The site addressed on this thioredoxin domain-containing protein from Bacillota mixes nonpolar side chains with amides and charges of both signs. A binder must fit that uneven surface while compensating each polar group it buries for the loss of water. Here the binder is an antibody Fv.

Target sequence: MEYVTTLEELEEKITDNRLQAVFLTAKNCSVCTVDKPIVEKIATKYEFPTYIAEADKSPEIIGQLNAFSAPTIILYYEGKEIHRQAKIINFQEIEKRVRQVQENS

Starting design: VH: EVQLVQSGAEVKKPGASVKVSCKASGYTDIFQVIHWVRQAPGQGLEWIGGIIVDFGVTKYRRKFQGRVTMTADTSTSTVYMELSSLRSEDTAVYYCTRLDEDNYGVFLDYWGQGTLVTVSS VL: DVQVTQSPSSLSASVGDRVTITCRSSQSVLLYSGRNELSWYLHKPGKAPQLLIYGASTRASGVPDRFSGSGSGTDFTLTISSLQPEDFATYYCLQNYRMIFTFGQGTKVEIK

Predicted starting complex, target first:
């Protein structure tokens, strides 16, 4: 995963025409620690870029994304949010959504 | 049992500051995302701002920017809102409330009992 | 800043009436994923506000079936299908945009 800190960095990355994900973490988040390698495995398996933002270092990103919880994963396609999960992530649903997008592209 | 318990009523003079506390009982984590809402006499509800404690992020309504500060003490599960340069129009009941979310949306489900702040000369 | 306008500002109704309150946001609150960042609250004098509806149409736990929410984007409606004595209160919609929250001005529902 590639770390992003500023809103400008994120906005430059998210304008891609392909599937992308943003993963939001927080300091002292044990669920984030467990979920991060799972996100990495899915992103590798389906070959799409992932970006990671640390909530304490990225307040402008947090505000722009309406993110109130960690972990949060947001899927983007053609620069638009198509799916979001927060706190307890259902990775089977994430994979399902990824497959749907890739099968139709 | 989950509750948000606020500090007691305050009377202040114009130009002073007030600091209202909001303590989570029963759970240590419901104070992690706290918003503040006030109601002046004869007026509707007005959002002031919020804090996400674990993120170290605060957001304030623009009209309060520069006059409000929200902080947390994690050791006591307490969030504070401090409002400075008080004016008579700041007379209101101040509520803290917990923000949470699920897949359907964002909501304010737990509310403190309210704290009356009176600003008078 | 996003503006939020409720209509009407007040209404008089009898027990058993169907009541409709509207909320209009100056910006869309619909996330591309289909989630609307809009909620409805009930407020009685001397009590804290009470959550009724969130995500435009989802009832909070313990809220009676007579309360329903609808709408998407900028235009939203709270409906009370059969008004009960405990429903005389002021109702507020709340939207959020980029972590900035705005209440509507409120709708007071009074007994006729």
């Amino acid at each position: 995963m590639e770390y992003v800190t500023t809103l400008e960095e994120l906005e430059e990355k998210i304008t891609d025409n392909r599937l992308q994900a943003v993963f939001l973490t927080a300091k002292n988040c044990s669920v984030c620690t467990v979920d991060k390698p799972i996100v990495e495995k899915i992103a590798t398996k389906y070959e799409f870029p992932t970006y990671i933002a640390e909530a304490d270092k990225s307040p402008e990103i947090i505000g722009q994304l309406n993110a109130f919880s960690a972990p949060t994963i947001i899927l983007y396609y053609e620069g638009k949010e198509i799916h979001r999960q927060a706190k307890i992530i259902n990775f089977q649903e994430i994979e399902k959504r990824v497959r749907q997008v890739q099968e139709n592209s | 049992e989950v509750q948000l318990v606020q500090s007691g009523a305050e009377v202040k003079k114009p130009g002073a500051s007030v600091k209202v506390s909001c303590k989570a009982s029963g759970y240590t984590d419901i104070f992690q995302v706290i918003h503040w809402v006030r109601q002046a006499p004869g007026q509707g509800l007005e959002w002031i701002g919020g804090i996400i404690v674990d993120f170290g992020v605060t957001k304030y309504r623009r009209k309060f920017q520069g006059r409000v500060t929200m902080t947390a003490d994690t050791s006591t599960s307490t969030v504070y809102m401090e409002l400075s340069s008080l004016r008579s129009e700041d007379t209101a009941v101040y509520y803290c409330t917990r923000l949470d979310e699920d897949n359907y949306g964002v909501f304010l489900d737990y509310w403190g009992q309210g704290t009356l702040v009176t600003v008078s000369s | 800043d996003v503006q939020v306008t409720q209509s009407p500002s007040s209404l008089s109704a009898s027990v058993g009436d169907r009541v409709t309150i509207t909320c209009r946001s100056s910006q869309s609150v619909l996330l591309y994923s289909g989630r609307n960042e809009l909620s409805w609250y009930l407020h009685k004098p001397g009590k804290a506000p009470q959550l009724l509806i969130y995500g435009a149409s989802t009832r909070a736990s313990g809220v009676p079936d007579r309360f329903s929410g609808s709408g998407s984007g900028t235009d939203f409606t709270l409906t009370i299908s059969s008004l009960q004595p405990e429903d005389f209160a002021t109702y507020y919609c709340l939207q959020n945009y980029r972590m900035i929250f705005t209440f509507g001005q409120g709708t007071k529902v009074e007994i006729k």

All structures and outcomes are computed predictions, not measurements. Binder residues carry H: for the heavy chain or L: for the light chain, and target residues have no prefix. Numbering runs sequentially along each chain. Each trial modifies the best design so far, and replacements carry forward only where stated.

In the first trial, with H:p.Phe55Val, H:p.Leu99Pro and L:p.Arg98Tyr, the binder's predicted hold on the target loosens sharply. Beforehand, H:Phe55 in CDR-H2 lies among Ala26, Ala55, Ile62, Phe68, Ser69 and Ala70, H:Leu99 in CDR-H3 meets Phe68, and L:Arg98 in CDR-L3 forms a backbone hydrogen bond with Asn66. The variant cannot be placed reliably, and no single replacement can be blamed.

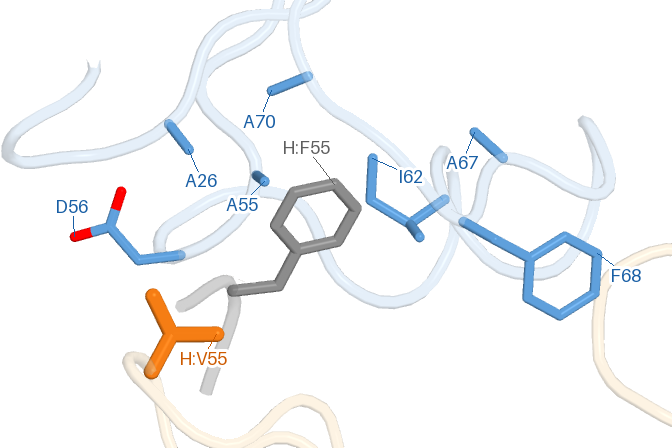
H:p.Phe55Val is overlaid on the earlier pose, with the old side chain gray, the new one orange, and target residues including Ile62 and Phe68 blue. Only one of the repeated predictions is pictured each time, with dashes for its possible hydrogen bonds; the text goes by what most predictions agree on, which may be fewer bonds.

If the binder undergoes H:p.Phe31Tyr, its complex is predicted to form about as readily. Neither ring makes a persistent target contact from this CDR-H1 position, so the added hydroxyl presumably has little to act on. Elsewhere, L:Met99 gains packing against Asn66.

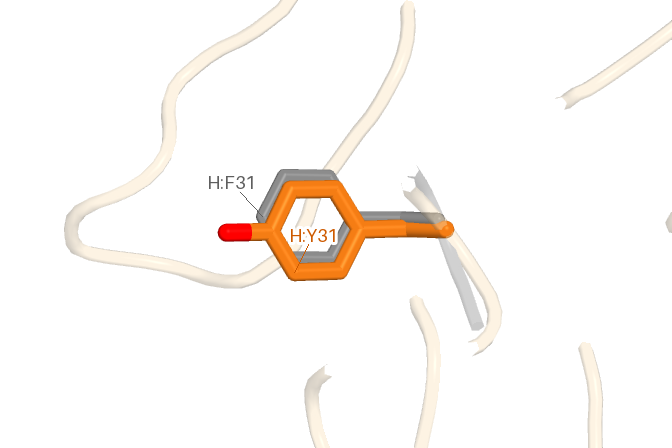
H:p.Phe31Tyr is shown with no target residue near enough to draw.

Following L:p.Ser33His, L:p.Glu37Met and L:p.Met99Val, the target is expected to be bound about as well as by the best design so far. In CDR-L1, L:His33 trades the serine's hydrogen bond to Glu81 for packing on His83, and L:Met37 loses a marginal contact with Asn66. In CDR-L3, L:Val99 rests against Asn66 and Phe68 but lacks the methionine's contacts with Ile62 and Gly63 and its backbone hydrogen bond to Asn66. H:Ile30 newly meets Cys29, and gains may offset losses.

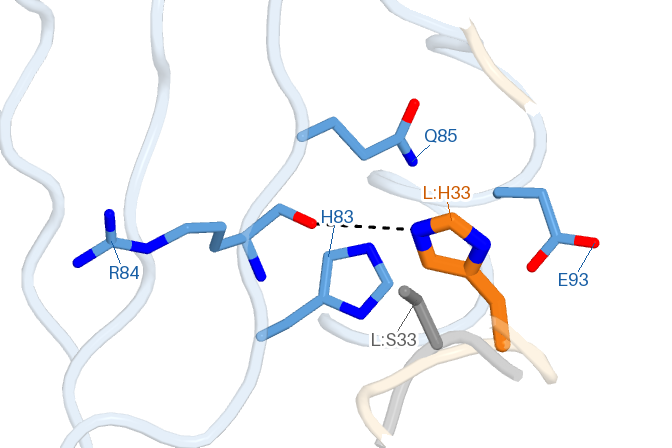
L:p.Ser33His appears near His83, Arg84 and Gln85, with the old binder superposed on the new pose.

The predicted binding outcome for H:p.Phe55Thr, H:p.Asn103Asp and L:p.Tyr32Pro is a large loss. These replacements remove the broadly packed ring of H:Phe55, add a charge where H:Asn103 grazes Arg84 and Gln85, and take L:Tyr32 away from Lys80 and Glu81. No dependable pose emerges. Lost aromatic surface is a plausible cause, although the charge or proline's backbone constraint could contribute.

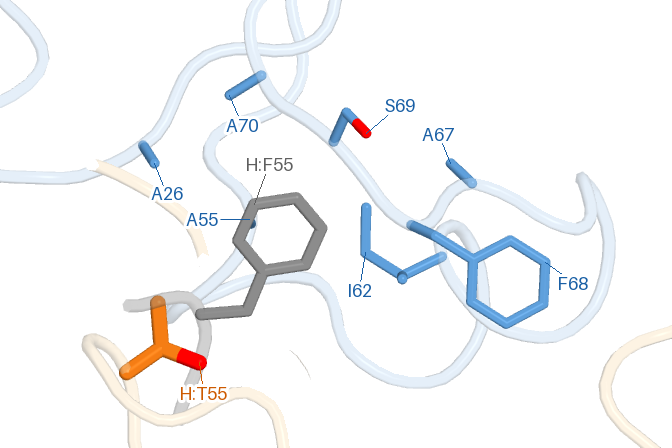
H:p.Phe55Thr is overlaid on the earlier pose among Ala26, Ala55, Ile62 and Phe68.

One would expect the L:p.Ser33Gly variant to bind more tightly than the best design so far. The serine's hydrogen bond to Glu81 gives way to a faint contact, so the contacts do not explain the gain. Glycine may let CDR-L1 adopt a more suitable backbone shape. This replacement is carried forward.

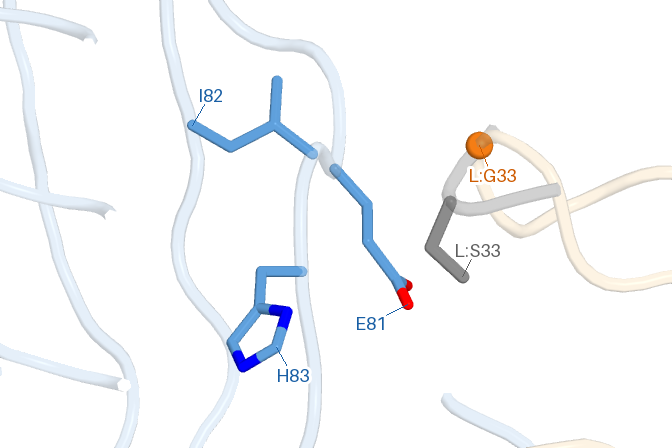
L:p.Ser33Gly is shown beside Glu81, Ile82 and His83.

In terms of predicted binding, H:p.Phe55Val alone makes the binder far inferior to the best design so far. Valine reaches only Ala55 and Asp56, giving up Ala26, Ile62, Phe68, Ser69 and Ala70. New packing of H:Phe31 on Ala26 and hydrogen bonds from H:Asn103 to Gln85 and the Ala86 backbone do not compensate. This largely nonpolar patch appears to need more bulk than valine supplies.

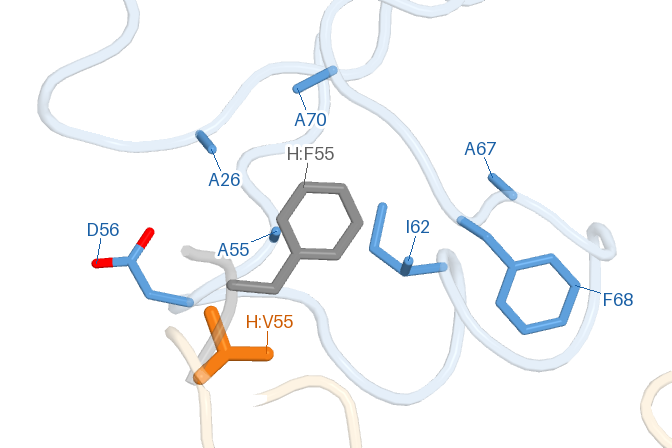
H:p.Phe55Val is shown with Ala26, Ala55, Asp56, Ile62 and Phe68.

With H:p.Asp100Trp, L:p.Tyr32Gln and L:p.Arg98Ser, the modelled hold on the target loosens greatly. In the best design so far, H:Asp100 forms a salt bridge with Lys87, L:Tyr32 lies against Leu65 and Glu81, and L:Arg98 both packs and hydrogen-bonds with Gln64. Tryptophan cannot preserve the charge pair, but the variant's position is uncertain and the three effects cannot be separated.

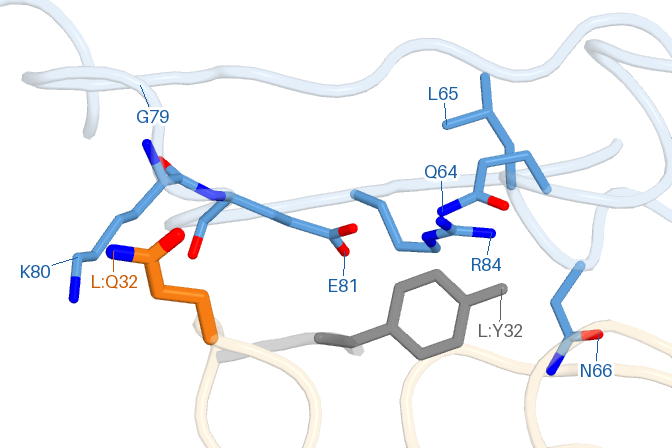
L:p.Tyr32Gln is overlaid on the earlier pose near Leu65, Asn66, Glu81 and Arg84.

If the binder undergoes H:p.Val33Leu, H:p.Leu99Thr and L:p.Met99Ile, the complex is expected to form less readily. H:Leu33 packs against Phe68, which valine only brushed, and H:Thr99 keeps the leucine's contact with that ring. L:Ile99 retains Gly63 but loses Ile62, Ala67, Phe68 and the backbone hydrogen bond to Asn66, while L:Phe101 also leaves Phe68. Weaker CDR-L3 packing may outweigh new CDR-H3 contacts with Phe68, Ala86 and Lys87.

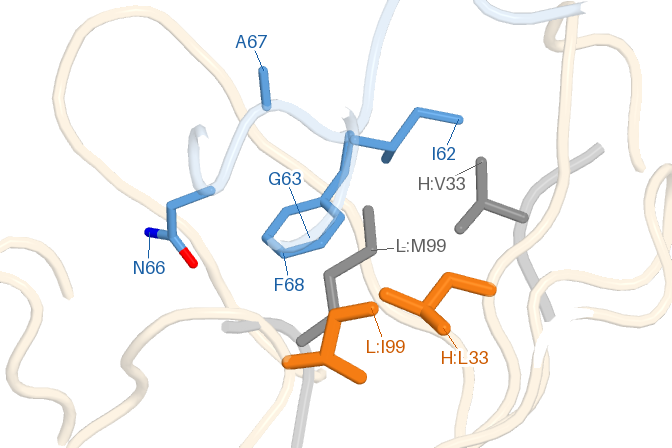
L:p.Met99Ile and H:p.Val33Leu are shown with Ile62, Gly63, Asn66 and Phe68.

Following H:p.Val106Ile, L:p.Tyr32Ser and L:p.Glu37Tyr, the target is predicted to be bound about as well as before. H:Ile106 preserves the nonpolar contact with Phe68. L:Ser32 only skims Glu81 and Arg84, whereas tyrosine packed against Leu65 and Glu81, but L:Tyr37 turns a marginal contact with Asn66 into packing. One ring may make up for the other.

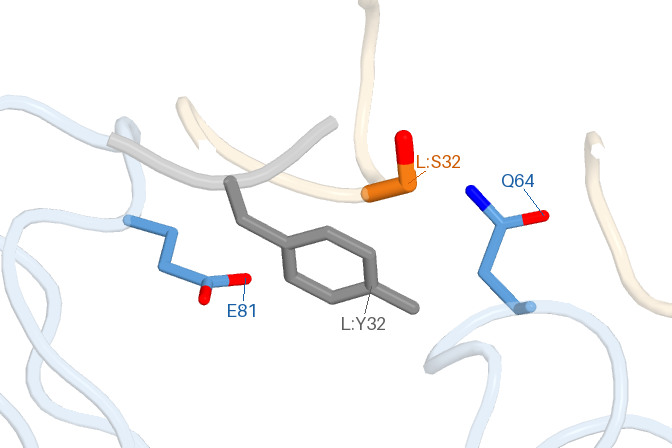
L:p.Tyr32Ser appears near Gln64 and Glu81, with the old binder superposed on the new pose.

The computed binding outcome for L:p.Met99Ile alone, relative to the best design so far, is a large loss. Methionine spans Ile62, Gly63, Ala67 and Phe68 and makes a backbone hydrogen bond with Asn66, whereas isoleucine merely leans on Asn66. The long, flexible side chain probably fits this stretch better. Branching is an incomplete explanation, however, because valine was tolerated here in an earlier background with two other replacements.

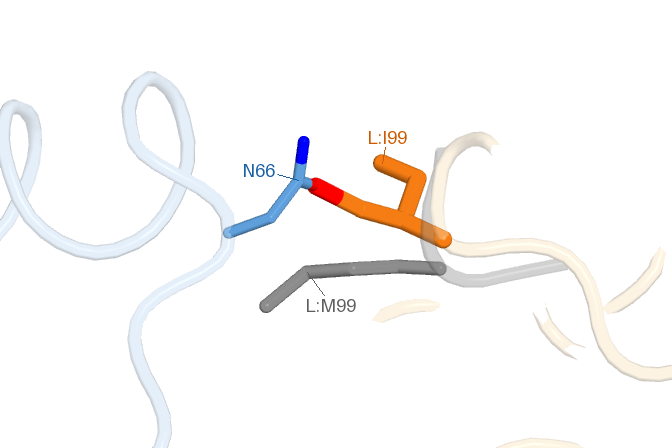
L:p.Met99Ile appears beside Asn66, with the old binder superposed on the new pose.

One would expect the variant with H:p.Ile52Ala, H:p.Asp100His and L:p.Arg98Leu to bind much more weakly. Alanine shortens a side chain that rests on Phe68, histidine removes the negative charge paired with Lys87, and leucine cannot reproduce the arginine's hydrogen bond to Gln64. Any of these could matter, and the modelled complex is too uncertain to define new contacts.

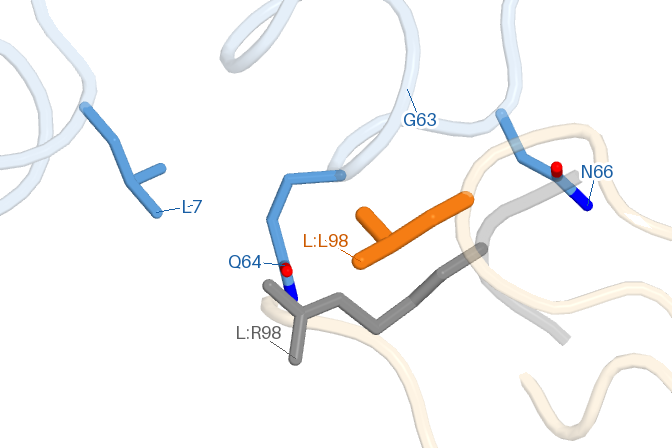
L:p.Arg98Leu is shown with Leu7, Gly63, Gln64 and Asn66.

For predicted binding, L:p.Arg98Thr leaves the binder far inferior to the best design so far. Arginine packs against Gln64 and hydrogen-bonds to it, while threonine makes no lasting target contact. L:Phe101 also loses Phe68, although H:Asn103 gains a hydrogen bond to the Ala86 backbone. Arginine's reach and polar tip may help seat CDR-L3 as a whole.

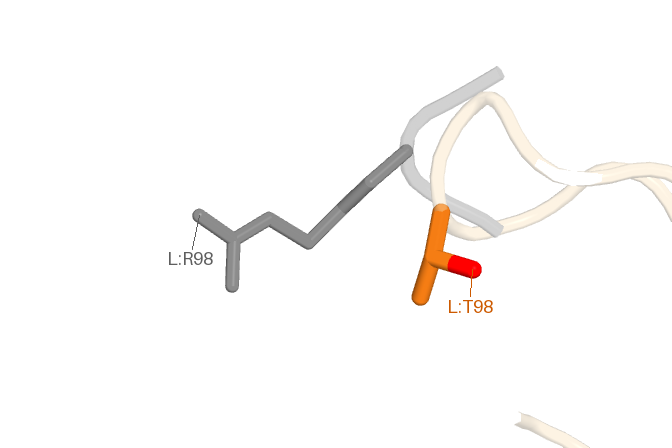
L:p.Arg98Thr is shown with the old binder superposed on the new pose and no target residue within drawing range.

With H:p.Val106Lys, L:p.Leu31Pro and L:p.Tyr32Gln, the predicted hold loosens. H:Lys106 keeps Phe68 and adds packing on Asn66 and a hydrogen bond to its backbone, but brings a positive charge close to Arg84. L:Pro31 grazes Glu81 and no longer Gln64, while L:Gln32 shifts from Leu65 and Glu81 to Lys80. Despite new heavy-chain contacts elsewhere, L:Phe101 parts from Phe68. Charge repulsion and altered packing are both possible causes.

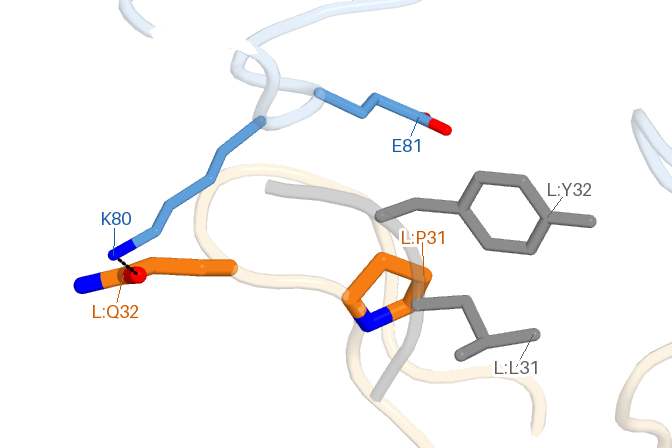
L:p.Tyr32Gln and L:p.Leu31Pro appear near Lys80 and Glu81, with the old binder superposed on the new pose.

The predicted binding outcome for H:p.Phe31Tyr, L:p.Leu31His and L:p.Gly34Asn is a gain. H:Tyr31 still has no stable target contact, L:His31 keeps only the leucine's light touch on Glu81, and L:Asn34 brushes His83 where glycine had no steady partner. Nearby, L:Gly33 acquires a backbone hydrogen bond with Glu81. This suggests a better-positioned CDR-L1, particularly as H:p.Phe31Tyr was neutral alone, but neither light-chain replacement is isolated. All three are carried forward.

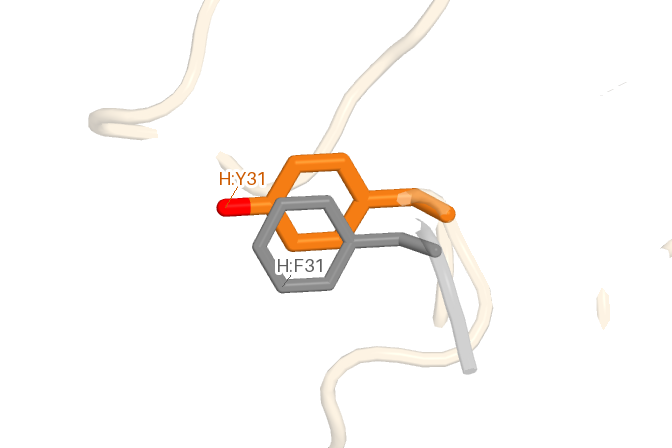
H:p.Phe31Tyr is shown without target residues, none being close enough to draw.

If the binder undergoes H:p.Val33Phe, H:p.Ile52Leu and L:p.Gly33Arg, the complex is predicted to form far less readily. H:Phe33 presses on Ile62 and Phe68, where valine only brushed Phe68, while H:Leu52 loses Phe68 and H:Phe55 loses Ile62, Phe68 and Ser69. The new ring may displace established packing. L:Arg33 exchanges the backbone hydrogen bond with Glu81 for packing and sits near the like charge of Arg84. Gains elsewhere, including a salt bridge from H:Asp29 to Lys87, do not compensate.

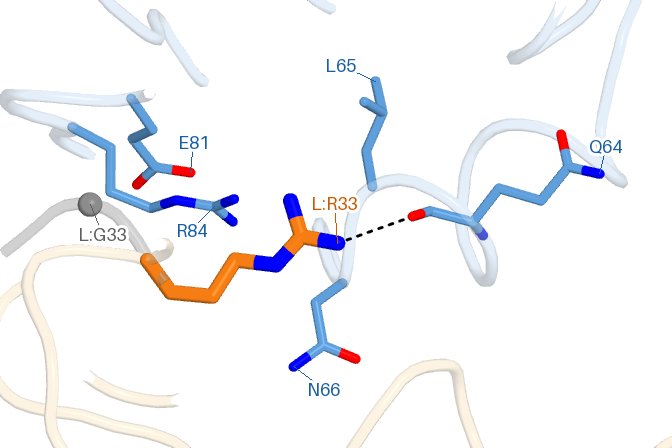
L:p.Gly33Arg appears near Asn66, Glu81 and Arg84, with the old binder superposed on the new pose.

Following L:p.Asn34Val, the target is expected to be bound less well than by the best design so far. Valine packs against Glu81 and His83, whereas asparagine scarcely reaches His83, but L:Gly33 loses its backbone hydrogen bond with Glu81. Asparagine tolerates turn conformations that valine disfavors, so loop shape may matter more here than added contact.

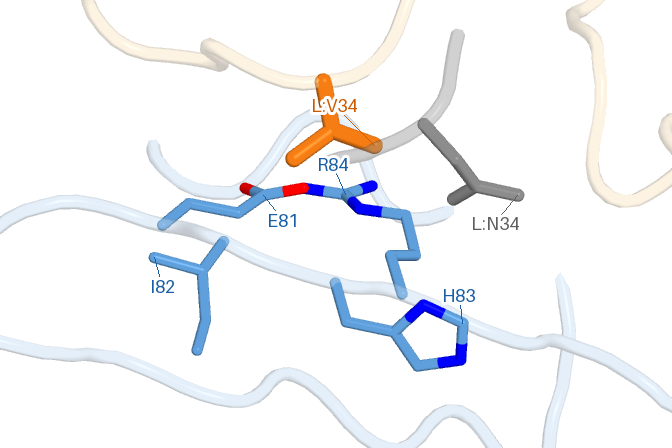
L:p.Asn34Val is shown beside Glu81, Ile82, His83 and Arg84.

One would expect the variant with H:p.Val57Ile, L:p.Gly33Tyr and L:p.Asn34Glu to bind far more weakly. Before the change, H:Val57 rests on Pro59, L:Gly33 bonds with Glu81, and L:Asn34 lies at the edge of His83. Afterwards no reliable arrangement is found. Losing glycine's flexibility or placing a carboxylate near Glu81 could be responsible, and the larger side chain at Pro59 cannot be excluded.

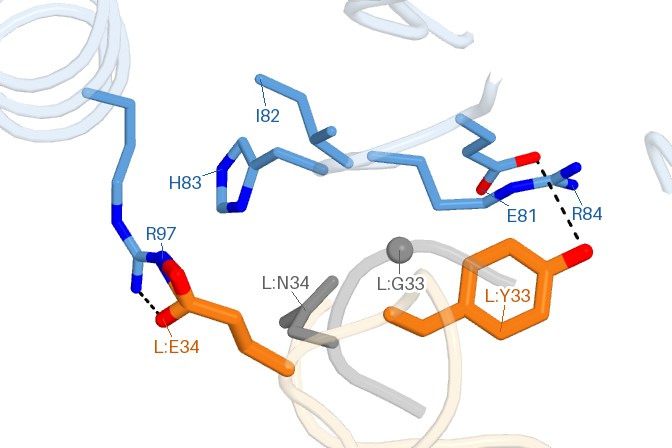
L:p.Gly33Tyr and L:p.Asn34Glu are shown with Glu81, His83, Arg84 and Arg97.

In terms of modelled binding, L:p.Tyr32Ile makes the binder inferior to the best design so far. Tyrosine now lies against Asn66 and Arg84, whereas isoleucine packs only on Glu81, and the backbone hydrogen bond between L:Gly33 and Glu81 disappears. A flat ring probably suits the planar amide and guanidinium groups better in this setting.

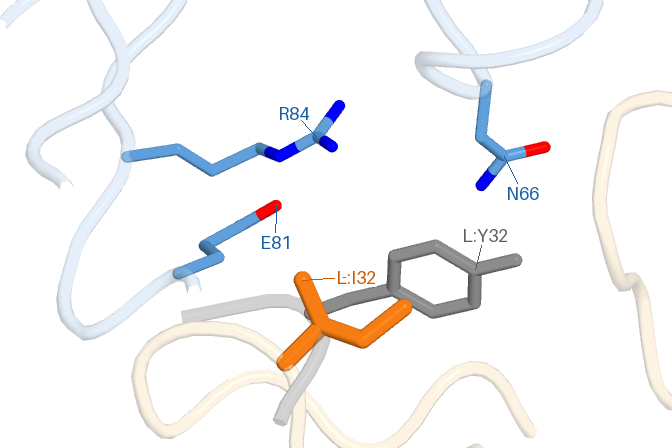
L:p.Tyr32Ile is shown with Asn66, Glu81 and Arg84.

The best design overall combines H:p.Phe31Tyr, L:p.Leu31His, L:p.Ser33Gly and L:p.Gly34Asn. It is predicted to bind far better than the starting design, and its interface is modelled with moderate confidence.

Final design: VH: EVQLVQSGAEVKKPGASVKVSCKASGYTDIYQVIHWVRQAPGQGLEWIGGIIVDFGVTKYRRKFQGRVTMTADTSTSTVYMELSSLRSEDTAVYYCTRLDEDNYGVFLDYWGQGTLVTVSS VL: DVQVTQSPSSLSASVGDRVTITCRSSQSVLHYGNRNELSWYLHKPGKAPQLLIYGASTRASGVPDRFSGSGSGTDFTLTISSLQPEDFATYYCLQNYRMIFTFGQGTKVEIK

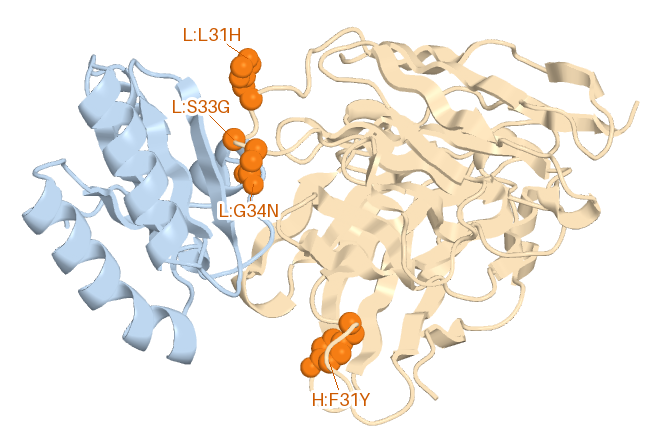
The final complex shows the target in pale blue, the binder in pale orange, and the side chains that differ from the start as orange spheres.

The predictions favor a nonpolar enclosure around Phe68, built from H:Ile52, H:Phe55, H:Leu99, H:Val106, L:Met99 and L:Phe101. Single replacements argue most strongly for a large ring at H:55, a long, flexible nonpolar side chain at L:99, and a long hydrogen-bond donor at L:98 that reaches Gln64. Around this core, H:Asp100 pairs with Lys87, H:Glu101 bonds to Ser69, L:Asn96 bonds to Asn66, and H:Val57 covers Pro59, although none is tested alone.

In CDR-L1, the predictions favor glycine at L:33 and asparagine at L:34, with a backbone hydrogen bond to Glu81. Tyrosine is preferred to isoleucine at L:32, though serine is tolerated in a combination that includes L:Tyr37. They disfavor small side chains at H:55, threonine at L:98, isoleucine at L:99 and valine at L:34. On the weaker evidence of combined replacements, they also argue against extra bulk at H:33 and additional positive charge near Arg84.